Client: The target is the putative bacterial mRNA interferase YoeB: MEEKQPTFEIIYSKEFFSDLKIHKQSGNKQILKKIDTFLDELEETPTKGTGQTEPLKGYGERNVYSKRINGKHRFIYEVFEEEKKVEVLSAFGHYNDK

The starting antibody Fv, with heavy (HC) and light (LC) chains each numbered sequentially, is: VH: QVQLQESGPGLVKPSETLSLTCTVSGGSLSDDNLLVGWIRQPPGKGLEWIGSILVYGLASYNPSLKSRVTISVDTSKNQFSLKMNSMTAADTAVYYCARGYWKVSDRINSSSDPAFEYWGQGTLVTVSS VL: QSALTQPPSVSGAPGQRVAISCTGSSANIRAGYSVHWYQQLPRTAPKLLIYGNNKRPSGVPDRFSGSQSGTSASLVITGLQPEDEADYFCQSLEGSRSPGVFGTGTKVTVL

The two are predicted to dock like this:
């Protein structure tokens, strides 16, 4: 169980910023709201929470997880437990392990 | 080069909603990782962050103000705005708009600590009692 | 809820060195977040003076320097000039999405 402090620092990839732009320009406010909810959860409990949180295979030793935005889109992120950081990798499309 | 200018009413009645607009010139609001925000300063006091928003979404607000604040961006007008409901005399302050960038990460050595590089001149908002 | 604590004022004669402390908590400075410093001349908007603990934007003289250790940061002004008379504010993140925790402010008086 994480203490309230310190929380995880969220850092953002270039792809994530591009994905936000696509969702904003498509006008889908529900997607943006879901992403916002996920970001709040990442600060405290990055390996748990809503969106059917699950670890992704195929990343070797990297701790990469997904959360479901909807049927079309996934929220993909990597957890750096020792550094207390989470890197948001993408928020568009269905991530393909292959 | 980049300049920010606040506009809006200088006088607001108690319980009413403040609406301010910041107009950006000499640059655009189109960068993906651009952060814009509002900071206020009561007369003779320090700076209080009101909130910030990534241009294409994700707003964050001061927890003490969150219930009555909304920040929005209109990239087509090169403007962003502040709405603050239920104004009281304690909200009398100079209101600044400002902008900076979230750093794009390149793995764990990145940091996400933007600084406000460009500020507007500020606009005094007085809430009559 | 947490503010960054600064002394209310410091003073020095022209040419002297002054230092301004900025003390935070584990939720901000100690959590690895950088500290930024702003200078506010009388009746003007704040101006970014130091970012990322110790980096100067273009146009800021090298007599301004910053450092961070533990839950504290420091702004040092060497060779104090009359035009340095201003209010100085530190800033750090509080949480991953909030760039907005400001220090209580320090008035620098040049004697």
């Amino acid at each position: 169980m994480e203490e309230k402090q310190p929380t995880f620092e969220i850092i953002y990839s270039k792809e994530f910023f591009s994905d936000l732009k696509i969702h904003k320009q498509s006008g889908n406010k529900q997607i943006l709201k879901k992403i916002d909810t996920f970001l709040d959860e990442l600060e405290e409990t990055p390996t748990k929470g809503t969106g059917q949180t699950e670890p992704l295979k195929g990343y070797g030793e990297r701790n990469v997880y997904s959360k479901r935005i909807n049927g079309k889109h996934r929220f993909i992120y990597e957890v750096f437990e020792e550094e207390k950081k989470v890197e948001v990798l993408s928020a568009f499309g269905h991530y393909n392990d292959k | 080069q980049v300049q920010l200018q606040e506009s809006g009413p200088g006088l607001v009645k108690p319980s009413e909603t403040l609406s301010l607009t910041c107009t950006v010139s000499g640059g655009s609001l189109s960068d993906d990782n651009l952060l814009v925000g509002w900071i206020r300063q009561p007369p003779g006091k320090g700076l209080e962050w009101i909130g910030s928003i990534l241009v294409y979404g994700l707003a964050s607000y001061n927890p003490s103000l969150k219930s009555r604040v909304t920040i929005s961006v209109d990239t087509s007008k090169n403007q962003f705005s502040l709405k603050m409901n239920s104004m009281t005399a304690a909200d009398t302050a100079v209101y600044y708009c400002a902008r900076g960038y979230w750093k794009v990460s390149d793995r764990i050595n990145s940091s996400s600590d933007p600084a406000f590089e460009y500020w507007g001149q500020g606009t005094l908002v007085t809430v009559s009692s | 809820q947490s503010a960054l604590t600064q002394p209310p004022s410091v003073s020095g004669a022209p040419g002297q060195r002054v230092a301004i402390s900025c003390t935070g908590s584990s939720a901000n400075i100690r959590a690895g977040y950088s500290v930024h410093w702003y200078q506010q001349l009388p009746r003007t908007a704040p101006k970014l003076l130091i970012y990322g603990n110790n980096k100067r934007p273009s146009g800021v003289p090298d007599r301004f320097s910053g450092s961070q250790s533990g839950t504290s940061a420091s702004l040092v002004i060497t060779g104090l000039q009359p035009e340095d008379e201003a209010d100085y504010f530190c800033q750090s993140l509080e949480g991953s999405r909030s760039p907005g925790v400001f220090g209580t402010g320090t008035k620098v008086t040049v004697l």

Consultant: All structures and binding changes here are computed, and none is confirmed by measurement.

Client: What happens with V to I at position 104 and S to L at position 111, both HC?

Consultant: Predicted affinity is far lower. V104 rests against target K14 and F17, while S111 grazes E9 and I11. The variant cannot be placed reliably, and neither mutation can be blamed alone.

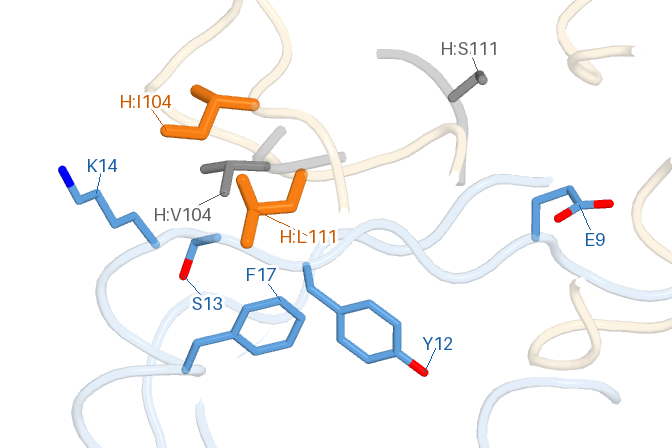
HC V to I at position 104 and S to L at position 111, near target E9, K14 and F17, with old side chains gray, new ones orange and target residues blue. In every panel, a dashed line is a polar contact in that particular model; the text follows the consensus of the predictions, so the two can differ.

Client: And HC S to Y at position 105?

Consultant: It scores below the incumbent, still the starting design. S105, in CDR-H3, hydrogen-bonds to target E87 and the Y12 backbone. Tyrosine touches I11 but loses those bonds, suggesting its ring is too bulky here.

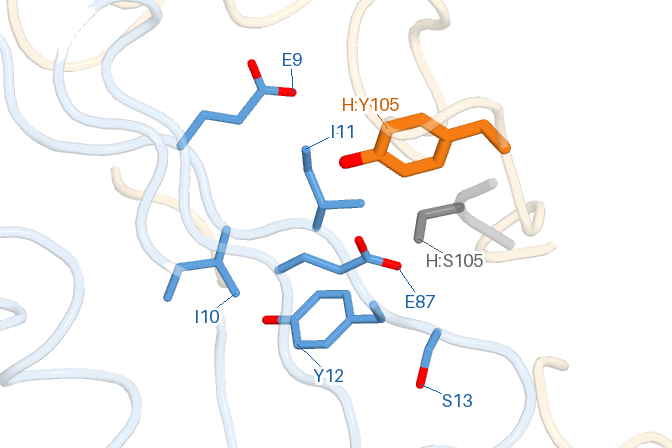
HC S to Y at position 105, near target I11, Y12 and E87.

Client: What about HC S to E at position 30 with L to S at position 58?

Consultant: The pair is predicted to bind much worse, with no dependable pose. S30 only brushes target K21, whereas L58 lies against F16, L20, D36 and L39. Losing that largely hydrophobic packing is a plausible but unisolated cause.

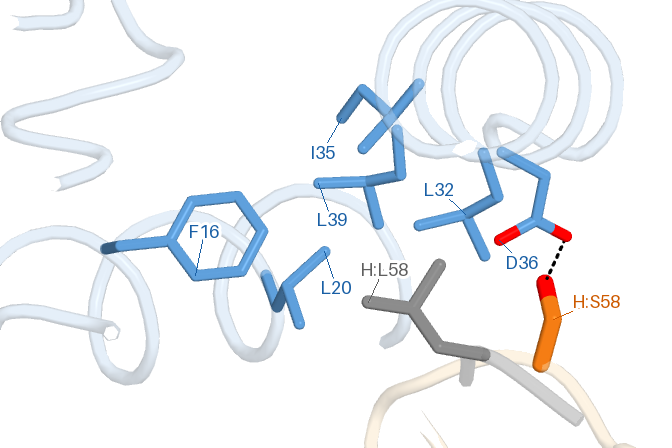
HC L to S at position 58, near target F16, L20 and L39.

Client: How does HC D to G at position 32 fare?

Consultant: It is expected to enhance affinity and becomes the incumbent. Glycine gives up a salt bridge to target K21 and most contact with F17, which HC W102 also stops touching. These losses don't explain the gain; glycine may let CDR-H1 relax.

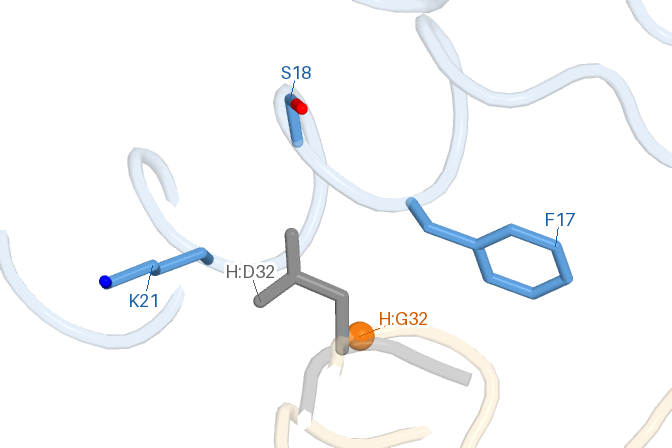
HC D to G at position 32, near target F17 and K21.

Client: And HC V to I at position 104 alone?

Consultant: Predicted affinity is lower. Both side chains meet target K14 and F17, so the contacts offer no explanation. Valine stays.

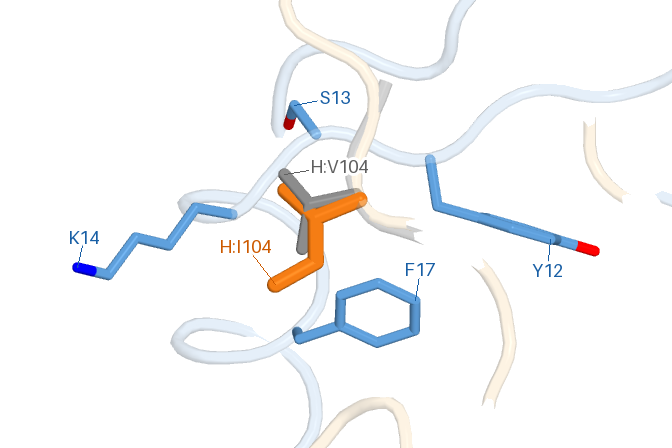
HC V to I at position 104, near target K14 and F17.

Client: What does LC R to I at position 97 do?

Consultant: The modelled interface deteriorates sharply, leaving no trustworthy pose. R97, in CDR-L3, forms salt bridges with target D36 and D40 and leans on L39. Isoleucine cannot pair with those acids, which probably accounts for the drop.

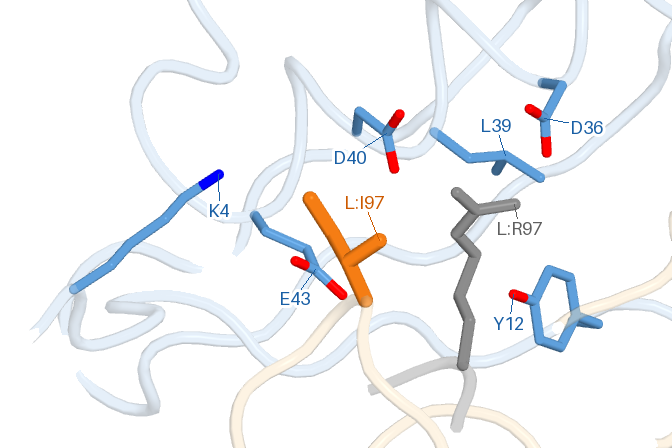
LC R to I at position 97, overlaid on the earlier pose near target D36, L39 and D40.

Client: What about HC Y to D at position 56?

Consultant: It scores far below the incumbent, and its placement is uncertain. Y56, in CDR-H2, lies across target L20, K21 and K24. Although aspartate might seem to suit lysines, this helix apparently prefers a broad ring against their hydrocarbon stems.

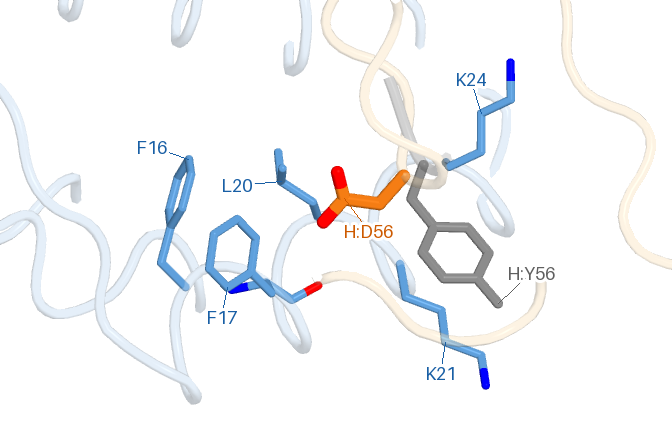
HC Y to D at position 56, overlaid on the earlier pose near target L20, K21 and K24.

Client: And HC I to R at position 108?

Consultant: This is predicted to bind better and is carried forward. I108 touches target F80 and E83, and its backbone hydrogen-bonds to K85. Arginine makes no persistent contact, and HC S112 loses a backbone bond to target E9. Attraction to nearby acids could help, but the contacts don't show it.

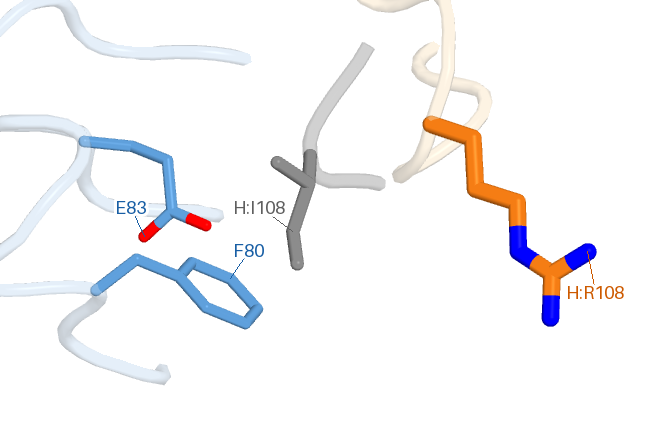
HC I to R at position 108, near target F80 and E83.

Client: What about HC K to P at position 103 with V to I at position 104?

Consultant: The modelled interface improves, giving a new incumbent. Position 103 still skims target Y12 and now F17 too, I104 retains K14 and F17, and HC S105 gains a hydrogen bond to the target's S13 backbone. Since I104 alone scores lower on an earlier incumbent, proline may shape the loop to accommodate it, but proline is not tested separately.

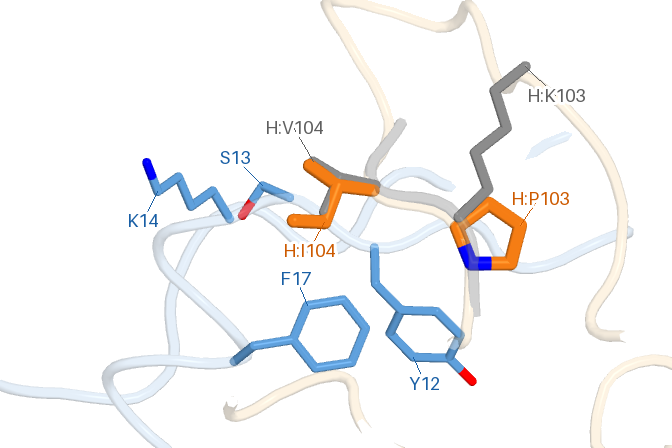
HC K to P at position 103 and V to I at position 104, near target Y12, S13, K14 and F17.

Client: How about HC S to K at position 111?

Consultant: Predicted affinity is essentially unchanged. Neither residue holds a lasting contact with the target, and serine stays.

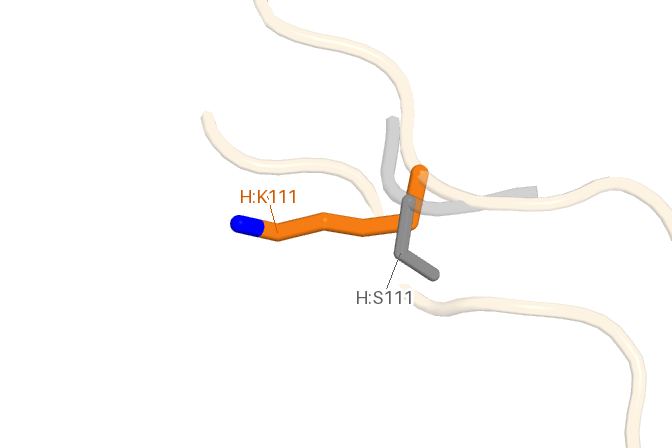
HC S to K at position 111, with no target residue close enough to draw.

Client: And that mutation with LC I to V at position 29?

Consultant: This scores about level, so the incumbent stands. K111 grazes target E9 and I11, and HC R108 reaches target E83, while LC position 29 stays off the interface.

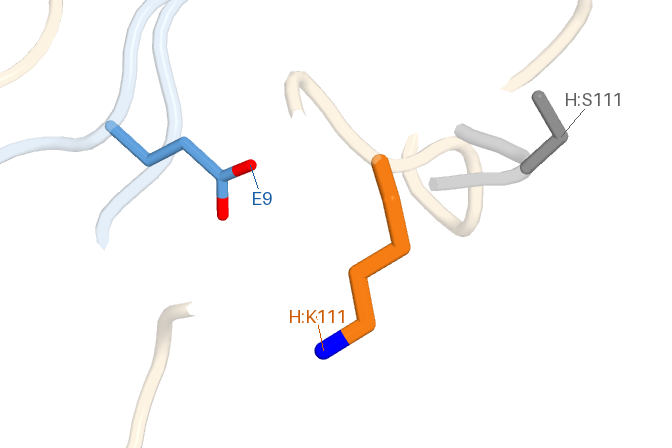
HC S to K at position 111, near target E9, with the old binder overlaid on the new pose.

Client: What if HC D to E at position 31 accompanies S to K at position 111?

Consultant: The modelled interface is about as good, and neither mutation is kept. Neither position engages the target steadily, old or new. Elsewhere, hydrogen bonds to target K85 and E3 appear, perhaps offsetting lost contacts with E87 and F80.

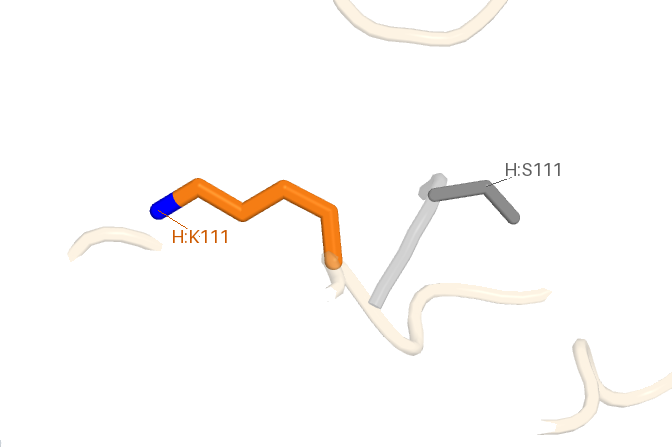
HC S to K at position 111, with the old binder overlaid on the new pose and no target residue within drawing range.

Client: What does this round's HC Y to I at position 56 do?

Consultant: It is expected to reduce affinity greatly. Isoleucine keeps target L20 and K21 but misses K24, and HC L58 loses target F16. Hydrophobicity alone seems insufficient to replace the ring.

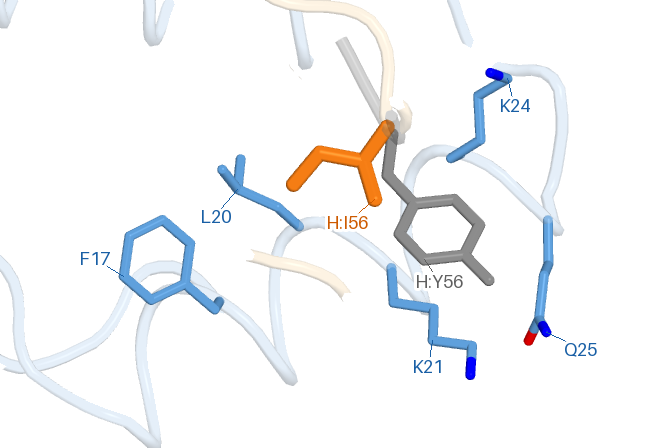
HC Y to I at position 56, near target L20, K21 and K24.

Client: And HC S to V at position 105?

Consultant: Predicted affinity is much lower. Valine preserves the I11 contact and backbone pairing with target Y12, but loses serine's other hydrogen bonds to Y12, S13 and E87. HC R107 also loses its salt bridge to target E78. Together with tyrosine's result, this suggests a need for a small hydroxyl side chain.

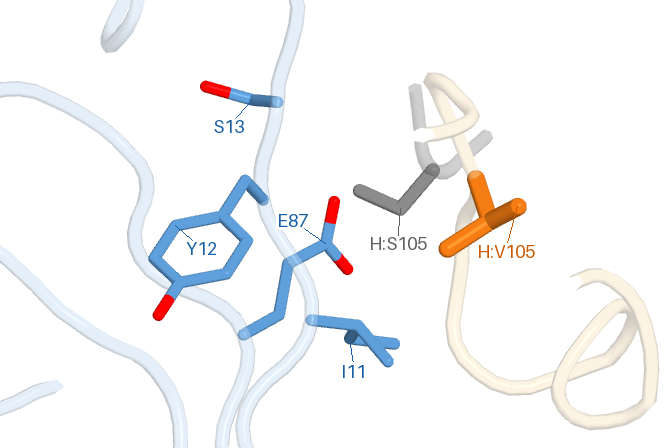
HC S to V at position 105, near target Y12, S13 and E87.

Client: What about HC S to M at position 30 with Y to M at position 56?

Consultant: Together they score far below the incumbent. M30 brushes target Q25 as well as K21, and M56 keeps L20, K21 and K24. However, HC L58 loses target F16, and LC R97 its bond to the target's D36 backbone. The missing ring may matter again, though the mutations cannot be separated.

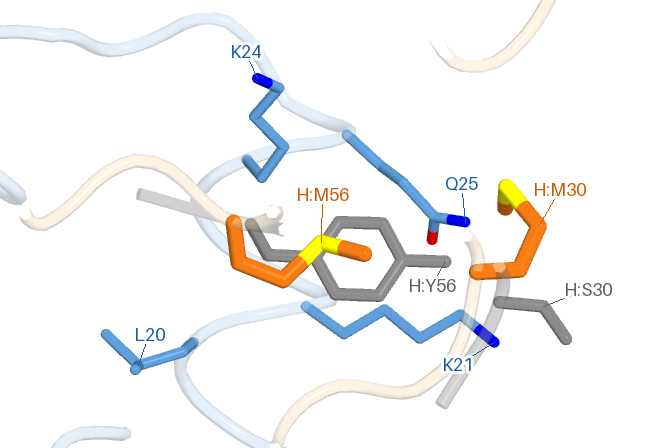
HC S to M at position 30 and Y to M at position 56, near target L20, K21, K24 and Q25.

Client: How does HC N to D at position 33 fare?

Consultant: It is predicted to bind far worse. Both residues touch target F17, but CDR-H3 loses hydrogen bonds to S13 and E87. A negative charge beside that aromatic ring is probably costlier than a neutral amide.

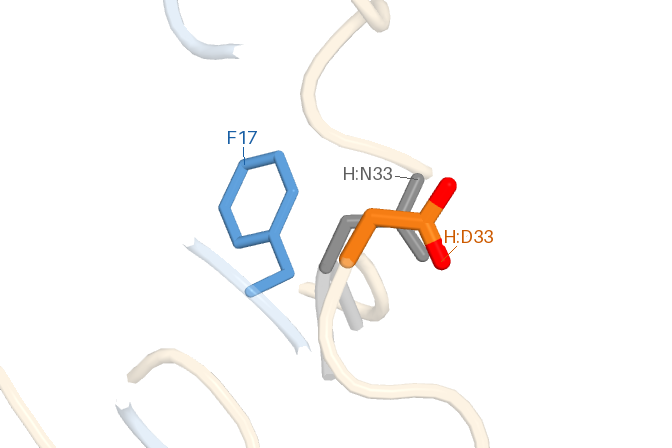
HC N to D at position 33, near target F17.

Client: And HC L to M at position 58 with LC E to K at position 94?

Consultant: The modelled interface deteriorates severely. Methionine touches target L32 instead of leucine's F16, L20, I35, D36 and L39. LC position 94 makes no steady contact either way. Leaving the hydrophobic patch is the likelier cause, though it is not isolated.

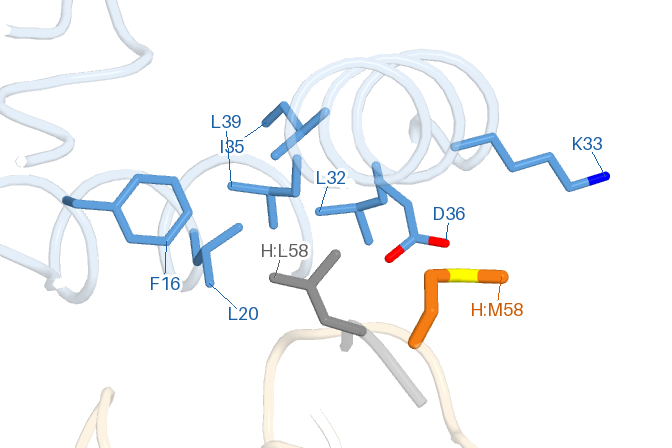
HC L to M at position 58, near target F16, L20, L32 and L39.

Client: Which design comes out best?

Consultant: The incumbent, with HC G32, P103, I104 and R108, is predicted to bind far better than the start: VH: QVQLQESGPGLVKPSETLSLTCTVSGGSLSDGNLLVGWIRQPPGKGLEWIGSILVYGLASYNPSLKSRVTISVDTSKNQFSLKMNSMTAADTAVYYCARGYWPISDRRNSSSDPAFEYWGQGTLVTVSS VL: QSALTQPPSVSGAPGQRVAISCTGSSANIRAGYSVHWYQQLPRTAPKLLIYGNNKRPSGVPDRFSGSQSGTSASLVITGLQPEDEADYFCQSLEGSRSPGVFGTGTKVTVL

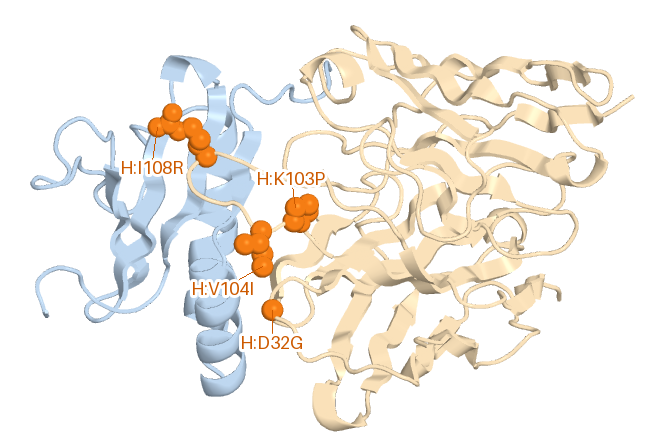
The final complex, with the target pale blue, the binder pale orange and side chains differing from the start as orange spheres.

Client: What does this target want from a binder?

Consultant: The predictions favor an aromatic ring at HC 56 across target L20, K21 and K24, and leucine at HC 58 on the patch around F16 and L39. They favor neutral HC N33 beside target F17, serine at HC 105 bonding to Y12, S13 and E87, and LC R97 pairing with target D36 and D40.

Around these anchors, the models prefer HC G32, R108 and the P103–I104 pair, while HC 111 tolerates lysine without benefit. They argue against losing the ring at HC 56, adding bulk or removing the hydroxyl at HC 105, putting an acid at HC 33, or removing the positive charge at LC 97.